# Mutating a nanobody against a bacterial dehydratase

The target is 3-hydroxyacyl-(acyl-carrier-protein) dehydratase from Betaproteobacteria.

Target sequence: MIHETSVTVAADHPAFAGHFPGRPILPGVVLLGWAAKALGDVLGRTVPPCDIASAKFLRPVAPGTRLVIRLTQQPSGAWRFDIVDGSDAVATGSLKVPAA

Starting nanobody, numbered sequentially along the chain: QVQLQESGGGLVQAGGSLRLSCAASGNTYRLSVYGWYRQAPGKERELVASILLGVLRKYADSVKGRFTISRDNAKNTVYLQMNSLKPEDTAVYYCAAATLANLDGFIVDDDAYQYWGQGTQVTVSS

Backbone model:
Amino acid sequence: MIHETSVTVAADHPAFAGHFPGRPILPGVVLLGWAAKALGDVLGRTVPPCDIASAKFLRPVAPGTRLVIRLTQQPSGAWRFDIVDGSDAVATGSLKVPAA
Amino acid sequence: QVQLQESGGGLVQAGGSLRLSCAASGNTYRLSVYGWYRQAPGKERELVASILLGVLRKYADSVKGRFTISRDNAKNTVYLQMNSLKPEDTAVYYCAAATLANLDGFIVDDDAYQYWGQGTQVTVSS
């Protein structure tokens, strides 16, 4: 089952300050934070600290971009995330959630 | 301005446990990532574990299942629980931290971390 939600990158997001002058690029840590929050919403609870099994940052993200976060539970029980800008992959990876 | 202070290192027998602490002081409210690094004599410094935004954890393959990173939100303190210690875990362990503004899109690279502690020695005897 695929779960989707969307996030628009605020043009005034504080992560753009100093990163980088004249070339604002969203840090990958913000993308991971949004994936973890989206997973918490899917699970109906605050996600406890979870393991990043993998993460790849494929494309830079500029202010104003609308992203879609896709979550798919794998047979192992881990959660794959795919963050896309239209048809372009922005970030991919997987999260392992400890048993409650 | 942020200061990091490690504690909890020492000498322990193989198979034993230690808990390292990293107390953060100063202007800490913007810190988004904490990491534990270690450096053995003659080796490059390596990431052991990191915790991002208080919820996401990453571990080196050599420590998975044995070490646990955690954060006490109220105390601005990060812990590294080290179980089933092996002689190859012997190293100086460093706490590191970064804000979002200091990150270049990396979570695990040394150059993303702007603040470092002085280190604490962990020695695991066989």

Every structure and change in binding described here is computed, not measured.

Design 1. The binder is modified by valine 33 to tryptophan in CDR1 and leucine 103 to lysine in CDR3, and its predicted affinity falls. One mutation adds bulk and the other adds charge, but neither this design nor the start docks reliably, so contacts cannot explain the loss. The start remains the reference.

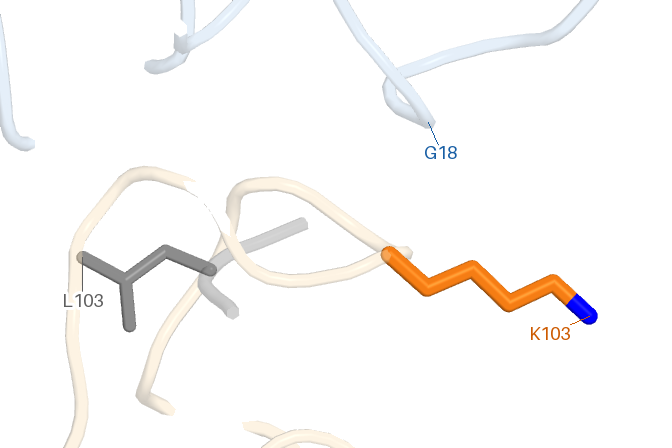
Binder leucine 103 to lysine near target Gly18, with the old binder laid onto the new pose; old side chains are gray, new ones orange and target residues blue. In every panel, a dashed line is a polar contact in that particular model; only those that persist from model to model count as bonds in the text.

Design 2. Swapping arginine 57 to tryptophan, tyrosine 59 to asparagine, aspartate 104 to lysine and glycine 105 to leucine leaves a weaker predicted binder. CDR2 loses a positive charge, while CDR3 has a charge reversed and loses a flexible glycine. The placement stays uncertain, leaving the cause open.

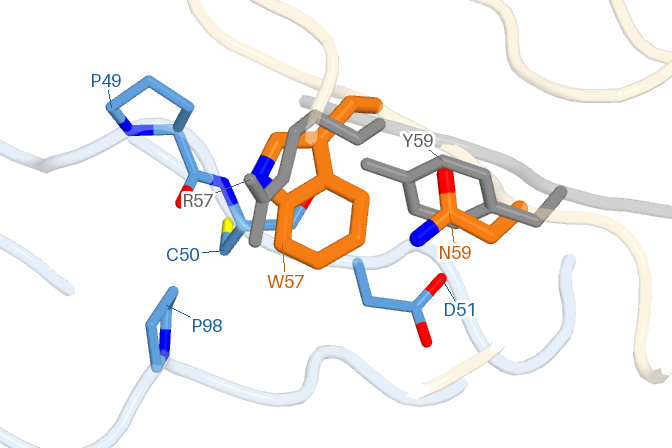
Binder arginine 57 to tryptophan and tyrosine 59 to asparagine, with target Pro49, Cys50, Asp51 and Pro98.

Design 3. With glycine 54 to valine and tyrosine 59 to asparagine in CDR2, the model suggests poorer binding. Asn59 has now appeared in two losses, though never alone, and there is still no dependable interface to interpret.

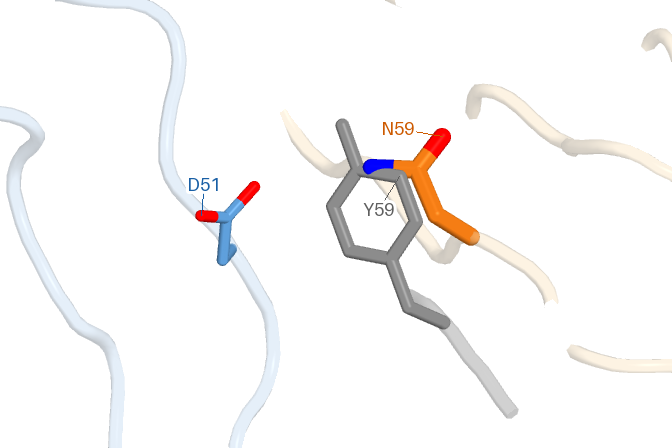
Binder tyrosine 59 to asparagine, with target Asp51.

Design 4. Tested in silico, leucine 52 to tyrosine with valine 55 to isoleucine looks like an upgrade. A well-defined complex appears for the first time. Binder Tyr52 rests against target Val29 and Ile52. Binder Ile55 lies on target Gly33 and forms a backbone hydrogen bond with target Cys50. The larger side chains may help CDR2 fill the hydrophobic space between a target helix and strand. Both are kept in the new reference.

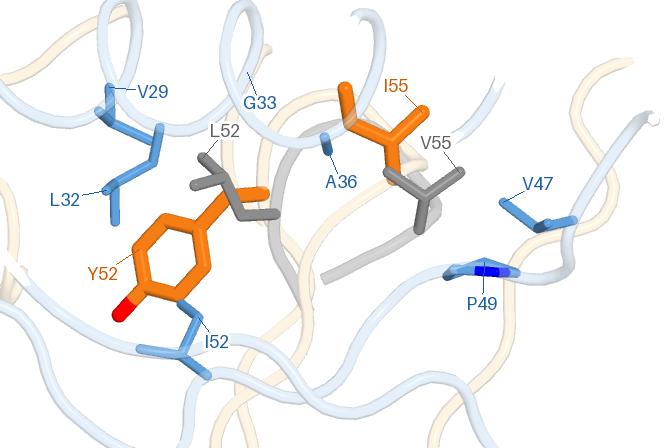
Binder valine 55 to isoleucine and leucine 52 to tyrosine, with target Val29, Leu32, Gly33, Ala36 and Ile52.

Design 5. Alanine 101 to valine, asparagine 102 to aspartate, leucine 103 to glutamate and phenylalanine 106 to histidine give a large predicted loss of affinity. In the reference, binder Ala101 grazes target His19, the backbone of binder Leu103 hydrogen-bonds to that histidine, and binder Phe106 leans on target Phe57. Binder Asn102 has no lasting partner. The variant no longer docks reliably, perhaps because this stretch of CDR3 becomes too acidic and polar.

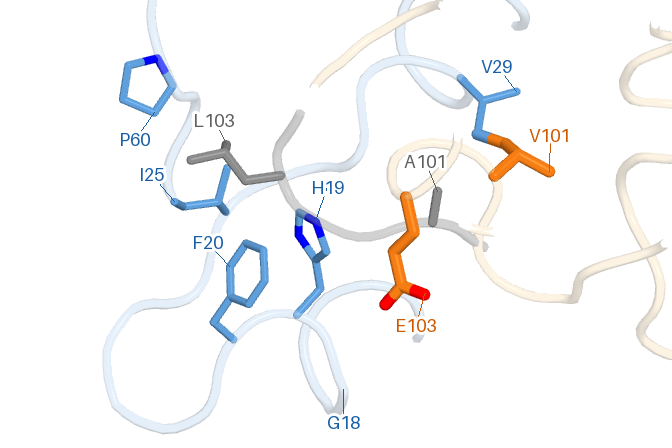
Binder alanine 101 to valine and leucine 103 to glutamate, with target Gly18, His19, Phe20 and Ile25.

Design 6. The binder receives leucine 53 to valine, isoleucine 55 to valine, leucine 100 to lysine and phenylalanine 106 to tryptophan, and its computed affinity drops sharply. The old residues touch target Val29, Gly33, the Ala15 and Val30 pair, and Phe57, respectively. Trimming CDR2 while placing a charge on a nonpolar patch could explain why the binding mode becomes uncertain, though no single mutation is isolated.

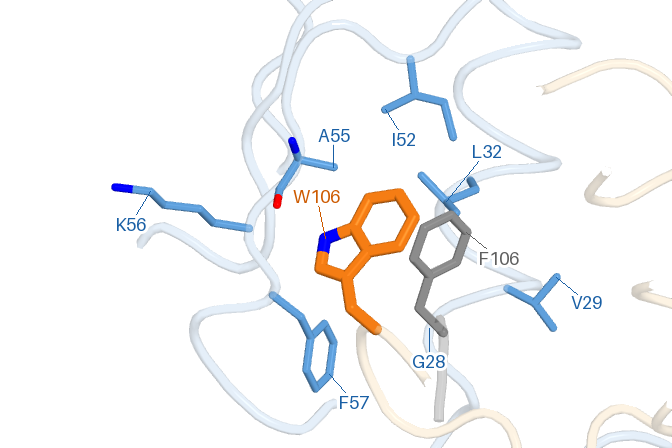
Binder phenylalanine 106 to tryptophan, with target Gly28, Val29, Leu32 and Phe57.

Design 7. Introducing leucine 56 to methionine and alanine 101 to leucine is expected to weaken binding. Binder Leu56 nestles against target Leu32 and Ile52, while binder Ala101 only brushes target His19. The variant has no trustworthy placement. Methionine may fit less snugly than branched leucine, or position 101 may lack room for a larger residue.

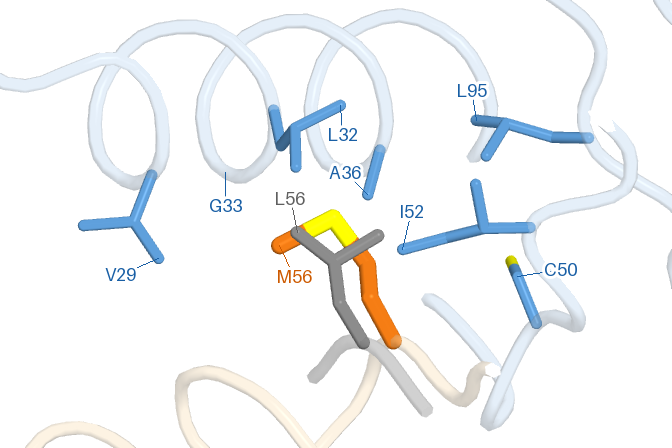
Binder leucine 56 to methionine, with target Leu32, Ala36, Ile52 and Leu95.

Design 8. With leucine 53 to phenylalanine, leucine 103 to isoleucine, phenylalanine 106 to glutamine and isoleucine 107 to glutamate, the model suggests better binding. The binder shifts on the target. Its Phe53 extends the old contact with target Val29 to Val30 and Gly33, and its Ile103 trades the hydrogen bond to target His19 for contact with Pro27. Binder Gln106 still meets target Phe57 and adds hydrogen bonds, from its backbone to that of target Gly28 and from its side chain to the backbone of target Arg59. Binder Glu107 reaches target Phe57, where isoleucine had no steady partner. Elsewhere, binder Val108 gains target Val29 and binder Ile55 leaves target Gly33. Broader helix coverage and new polar anchors probably contribute, and all four mutations enter the reference.

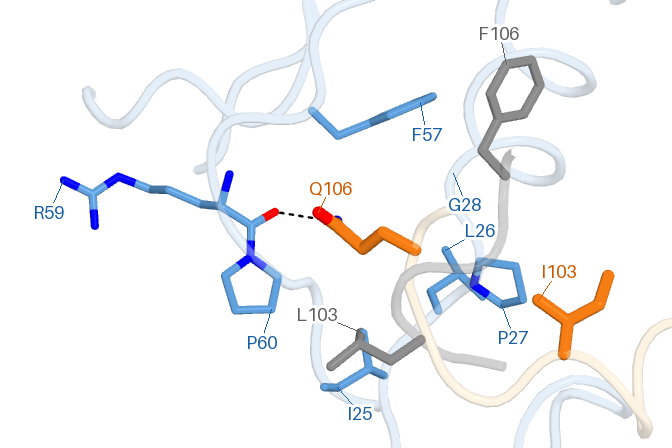
Binder phenylalanine 106 to glutamine and leucine 103 to isoleucine, with target Pro27, Gly28, Phe57 and Arg59, the old binder laid onto the new pose.

Design 9. In silico, leucine 56 to lysine with leucine 100 to glycine looks like a major downgrade. Binder Leu56 sits among target Leu32, Ala36 and Ile52, and binder Leu100 covers target Ala15 and Val30. Lysine brings a charge to the first hydrophobic site and glycine vacates the second, either of which could account for the loss of a defined complex.

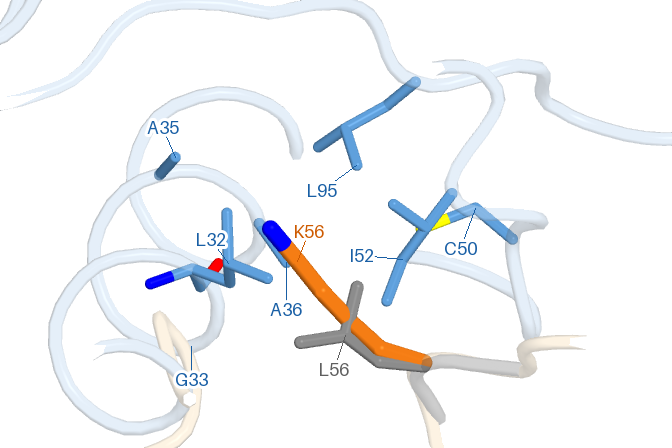
Binder leucine 56 to lysine, with target Leu32, Ala36 and Ile52, the variant laid onto the earlier design's pose.

Design 10. Phenylalanine 53 to tryptophan and arginine 57 to tryptophan bring a steep predicted loss. In the reference, binder Phe53 lies on the target helix. Binder Arg57 touches target Pro49, pairs its backbone with target Cys50 and Ile52, and forms a salt bridge with target Asp51. Tryptophan cannot supply that charge and may be too bulky at 53. The docking becomes unreliable.

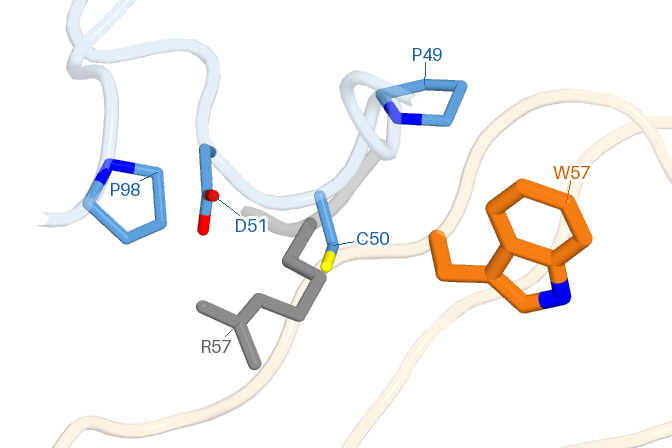
Binder arginine 57 to tryptophan, with target Pro49, Cys50, Asp51 and Pro98.

Design 11. The binder is altered by leucine 56 to isoleucine and lysine 58 to isoleucine, and its modelled affinity falls steeply. The model can no longer place it with confidence. Binder Lys58 only skims target Ile52, so the more embedded position 56 is the likelier cause. Isoleucine branches closer to the backbone than leucine and may not fit among the same target side chains.

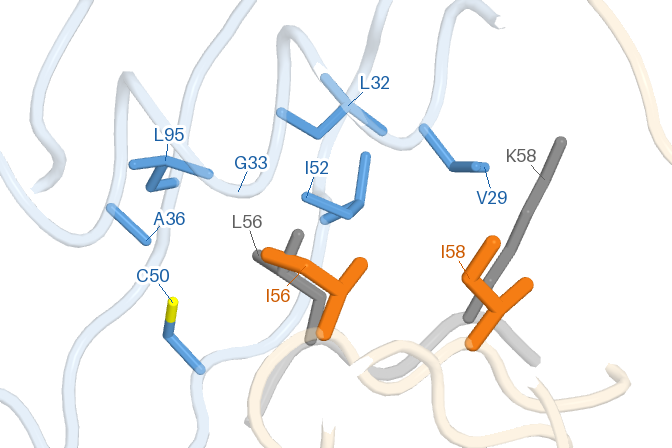
Binder leucine 56 to isoleucine and lysine 58 to isoleucine, with target Leu32, Ala36, Ile52 and Leu95.

Design 12. Swapping leucine 56 to phenylalanine, leucine 100 to isoleucine, glycine 105 to valine and valine 108 to leucine leaves a much weaker predicted binder. Besides reshaping both leucine anchors, this enlarges binder Gly105, which grazes target Leu26 and Pro27, and binder Val108, which rests on target Val29. No clear binding mode survives. All the replacements are hydrophobic, suggesting that shape matters as well as polarity.

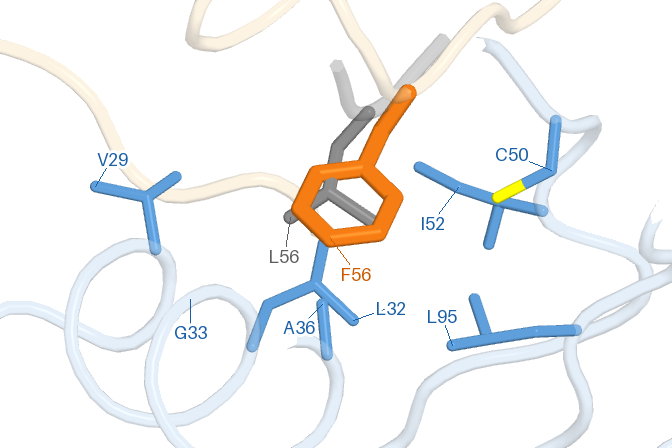
Binder leucine 56 to phenylalanine, with target Leu32, Ala36, Ile52 and Leu95.

Design 13. With arginine 57 to leucine and isoleucine 103 to leucine, the model suggests far poorer binding. Binder Leu57 keeps the backbone pairing and touches target Pro49 and Cys50, but the salt bridge to target Asp51 is gone. Binder Leu103 gives up target Pro27 and regains its hydrogen bond to His19. Binder Gln106, Glu107 and Val108 also lose contacts with target Gly28, Phe57 and Val29, respectively. Backbone pairing alone appears insufficient, although the cost cannot be divided between the missing charge and the loosened CDR3.

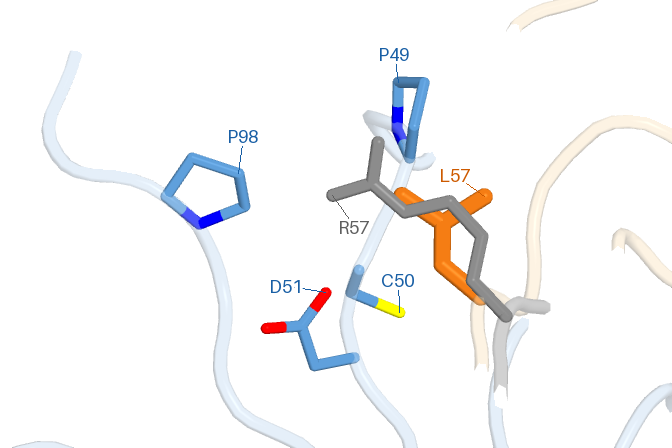
Binder arginine 57 to leucine, with target Pro49, Cys50, Asp51 and Pro98.

Design 14. Checked computationally, alanine 101 to serine with aspartate 109 to glycine looks like a major upgrade. Binder Ser101 meets target Ala17, where alanine had no steady contact, while position 109 has no lasting partner before or after. Binder Tyr52 gains target Leu32 and binder Leu56 gains target Leu95, although binder Phe53 loses target Val30. Serine may suit the tight space, and glycine may let CDR3 relax, but the contacts only partly explain so large a gain. This becomes the reference.

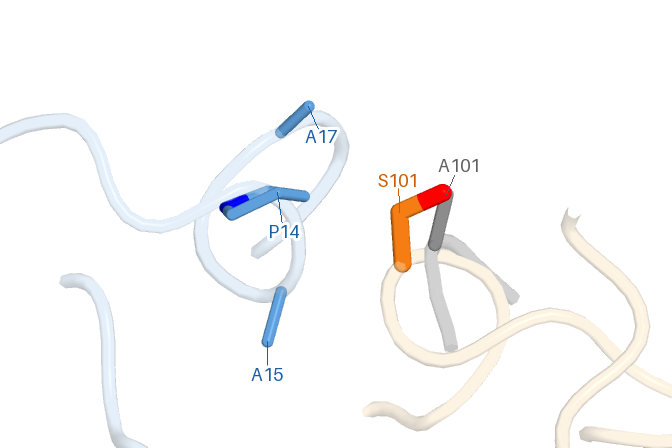
Binder alanine 101 to serine, with target Pro14, Ala15 and Ala17.

Design 15. Isoleucine 55 to valine, asparagine 102 to alanine, aspartate 104 to proline and aspartate 111 to serine give a predicted loss. Binder Val55 retains the backbone bond to target Cys50. Binder Ala102 brushes target His19, position 104 moves its light contact from target His19 to Phe20, and position 111 still has no steady partner. Binder Phe53 recovers target Val30, but the recent contacts with target Leu32 and Leu95 disappear, suggesting a less well-seated CDR2.

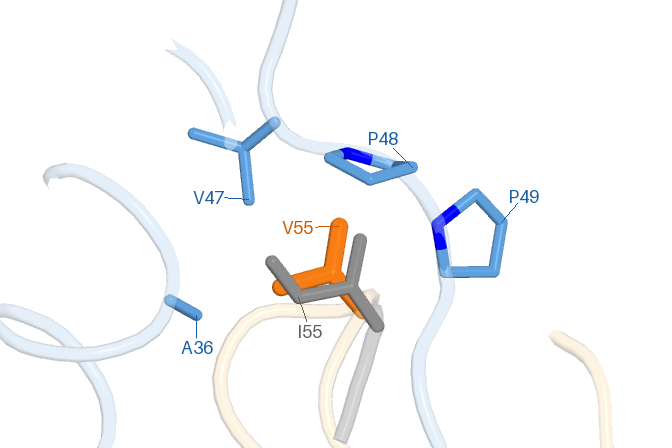
Binder isoleucine 55 to valine, with target Ala36, Val47, Pro48 and Pro49.

Design 16. The binder takes phenylalanine 53 to tyrosine, arginine 57 to lysine, serine 101 to proline and isoleucine 103 to proline, and its predicted affinity plunges. Its placement becomes uncertain. Tyrosine adds a hydroxyl beside target Val29 and Gly33, and lysine keeps the charge facing target Asp51 but changes its geometry. The prolines stiffen a stretch that contacts target Ala17 and Pro27 and hydrogen-bonds to target His19. Any of these could be responsible.

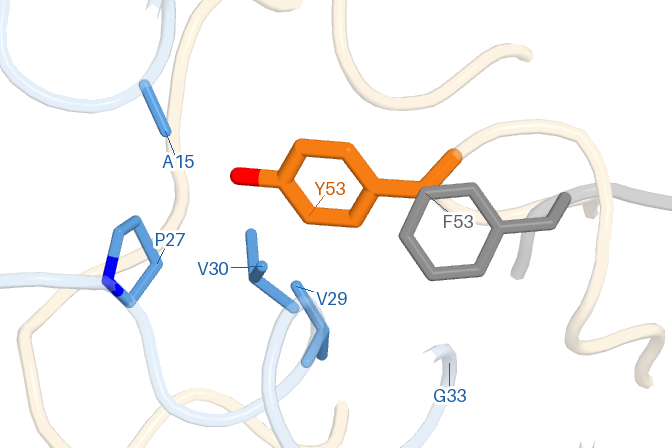
Binder phenylalanine 53 to tyrosine, with target Ala15, Val29, Val30 and Gly33.

Design 17. Swapping lysine 58 to asparagine and aspartate 110 to glutamate leaves a stronger predicted binder. Binder Asn58 skims target Ile52 just as lysine does, and position 110 has no steady contact with either residue. Binder Ser101 gains target Ala15, but the contacts do little else to explain the improvement. Both mutations are kept.

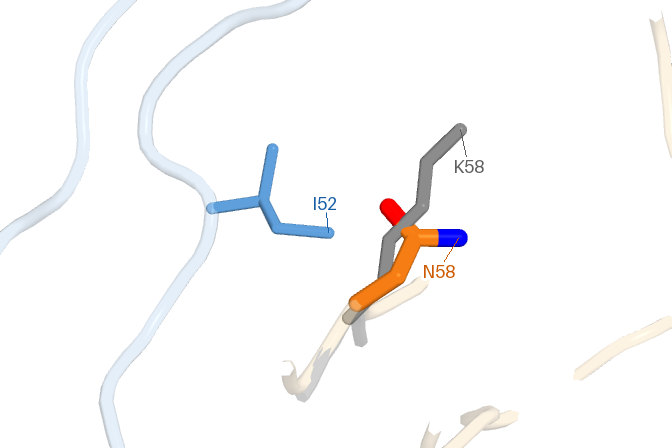
Binder lysine 58 to asparagine, with target Ile52.

Design 17 is the best overall, with a confidently modelled interface and far better predicted binding than the start. It carries the mutations of designs 4, 8, 14 and 17.

Final sequence: QVQLQESGGGLVQAGGSLRLSCAASGNTYRLSVYGWYRQAPGKERELVASIYFGILRNYADSVKGRFTISRDNAKNTVYLQMNSLKPEDTAVYYCAAATLSNIDGQEVGEDAYQYWGQGTQVTVSS

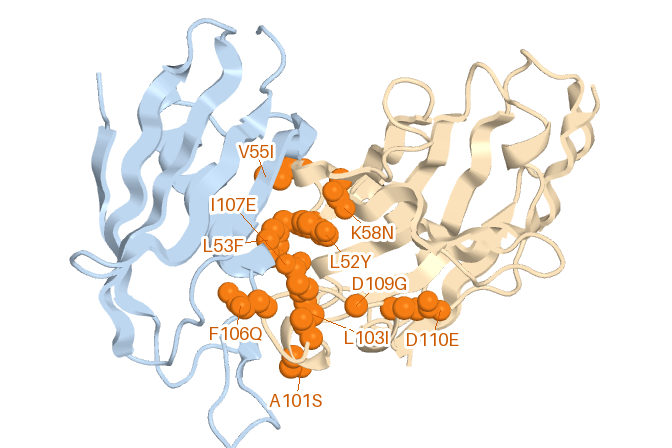
The final complex, with the target pale blue, the binder pale orange and side chains that differ from the start as orange spheres.

The predictions favor a CDR2 that covers the target's hydrophobic helix and pairs with the neighboring strand. Aromatic binder residues Tyr52 and Phe53 lie over target Val29 and its neighbors, and binder Leu56 fits among target Leu32, Ala36, Ile52 and Leu95. Binder Ile55 and Arg57 provide the backbone pairing, with arginine also matching the charge of target Asp51.

In CDR3, they favor hydrophobic Leu100 against target Ala15 and Val30, Ile103 against target Pro27, and Val108 against target Val29. Small, polar Ser101 and Asp104 suit the region around target His19. Gln106 supplies hydrogen bonds to the target backbone and, with Glu107, lies against target Phe57.

The models argue against replacing binder Leu56, Leu100 or Arg57, even with similar residues, and against enlarging Phe53 or putting prolines in the contacting stretch of CDR3. Because every design combines mutations, these preferences are inferences, best supported at Leu56, where four different replacements each accompany a predicted loss.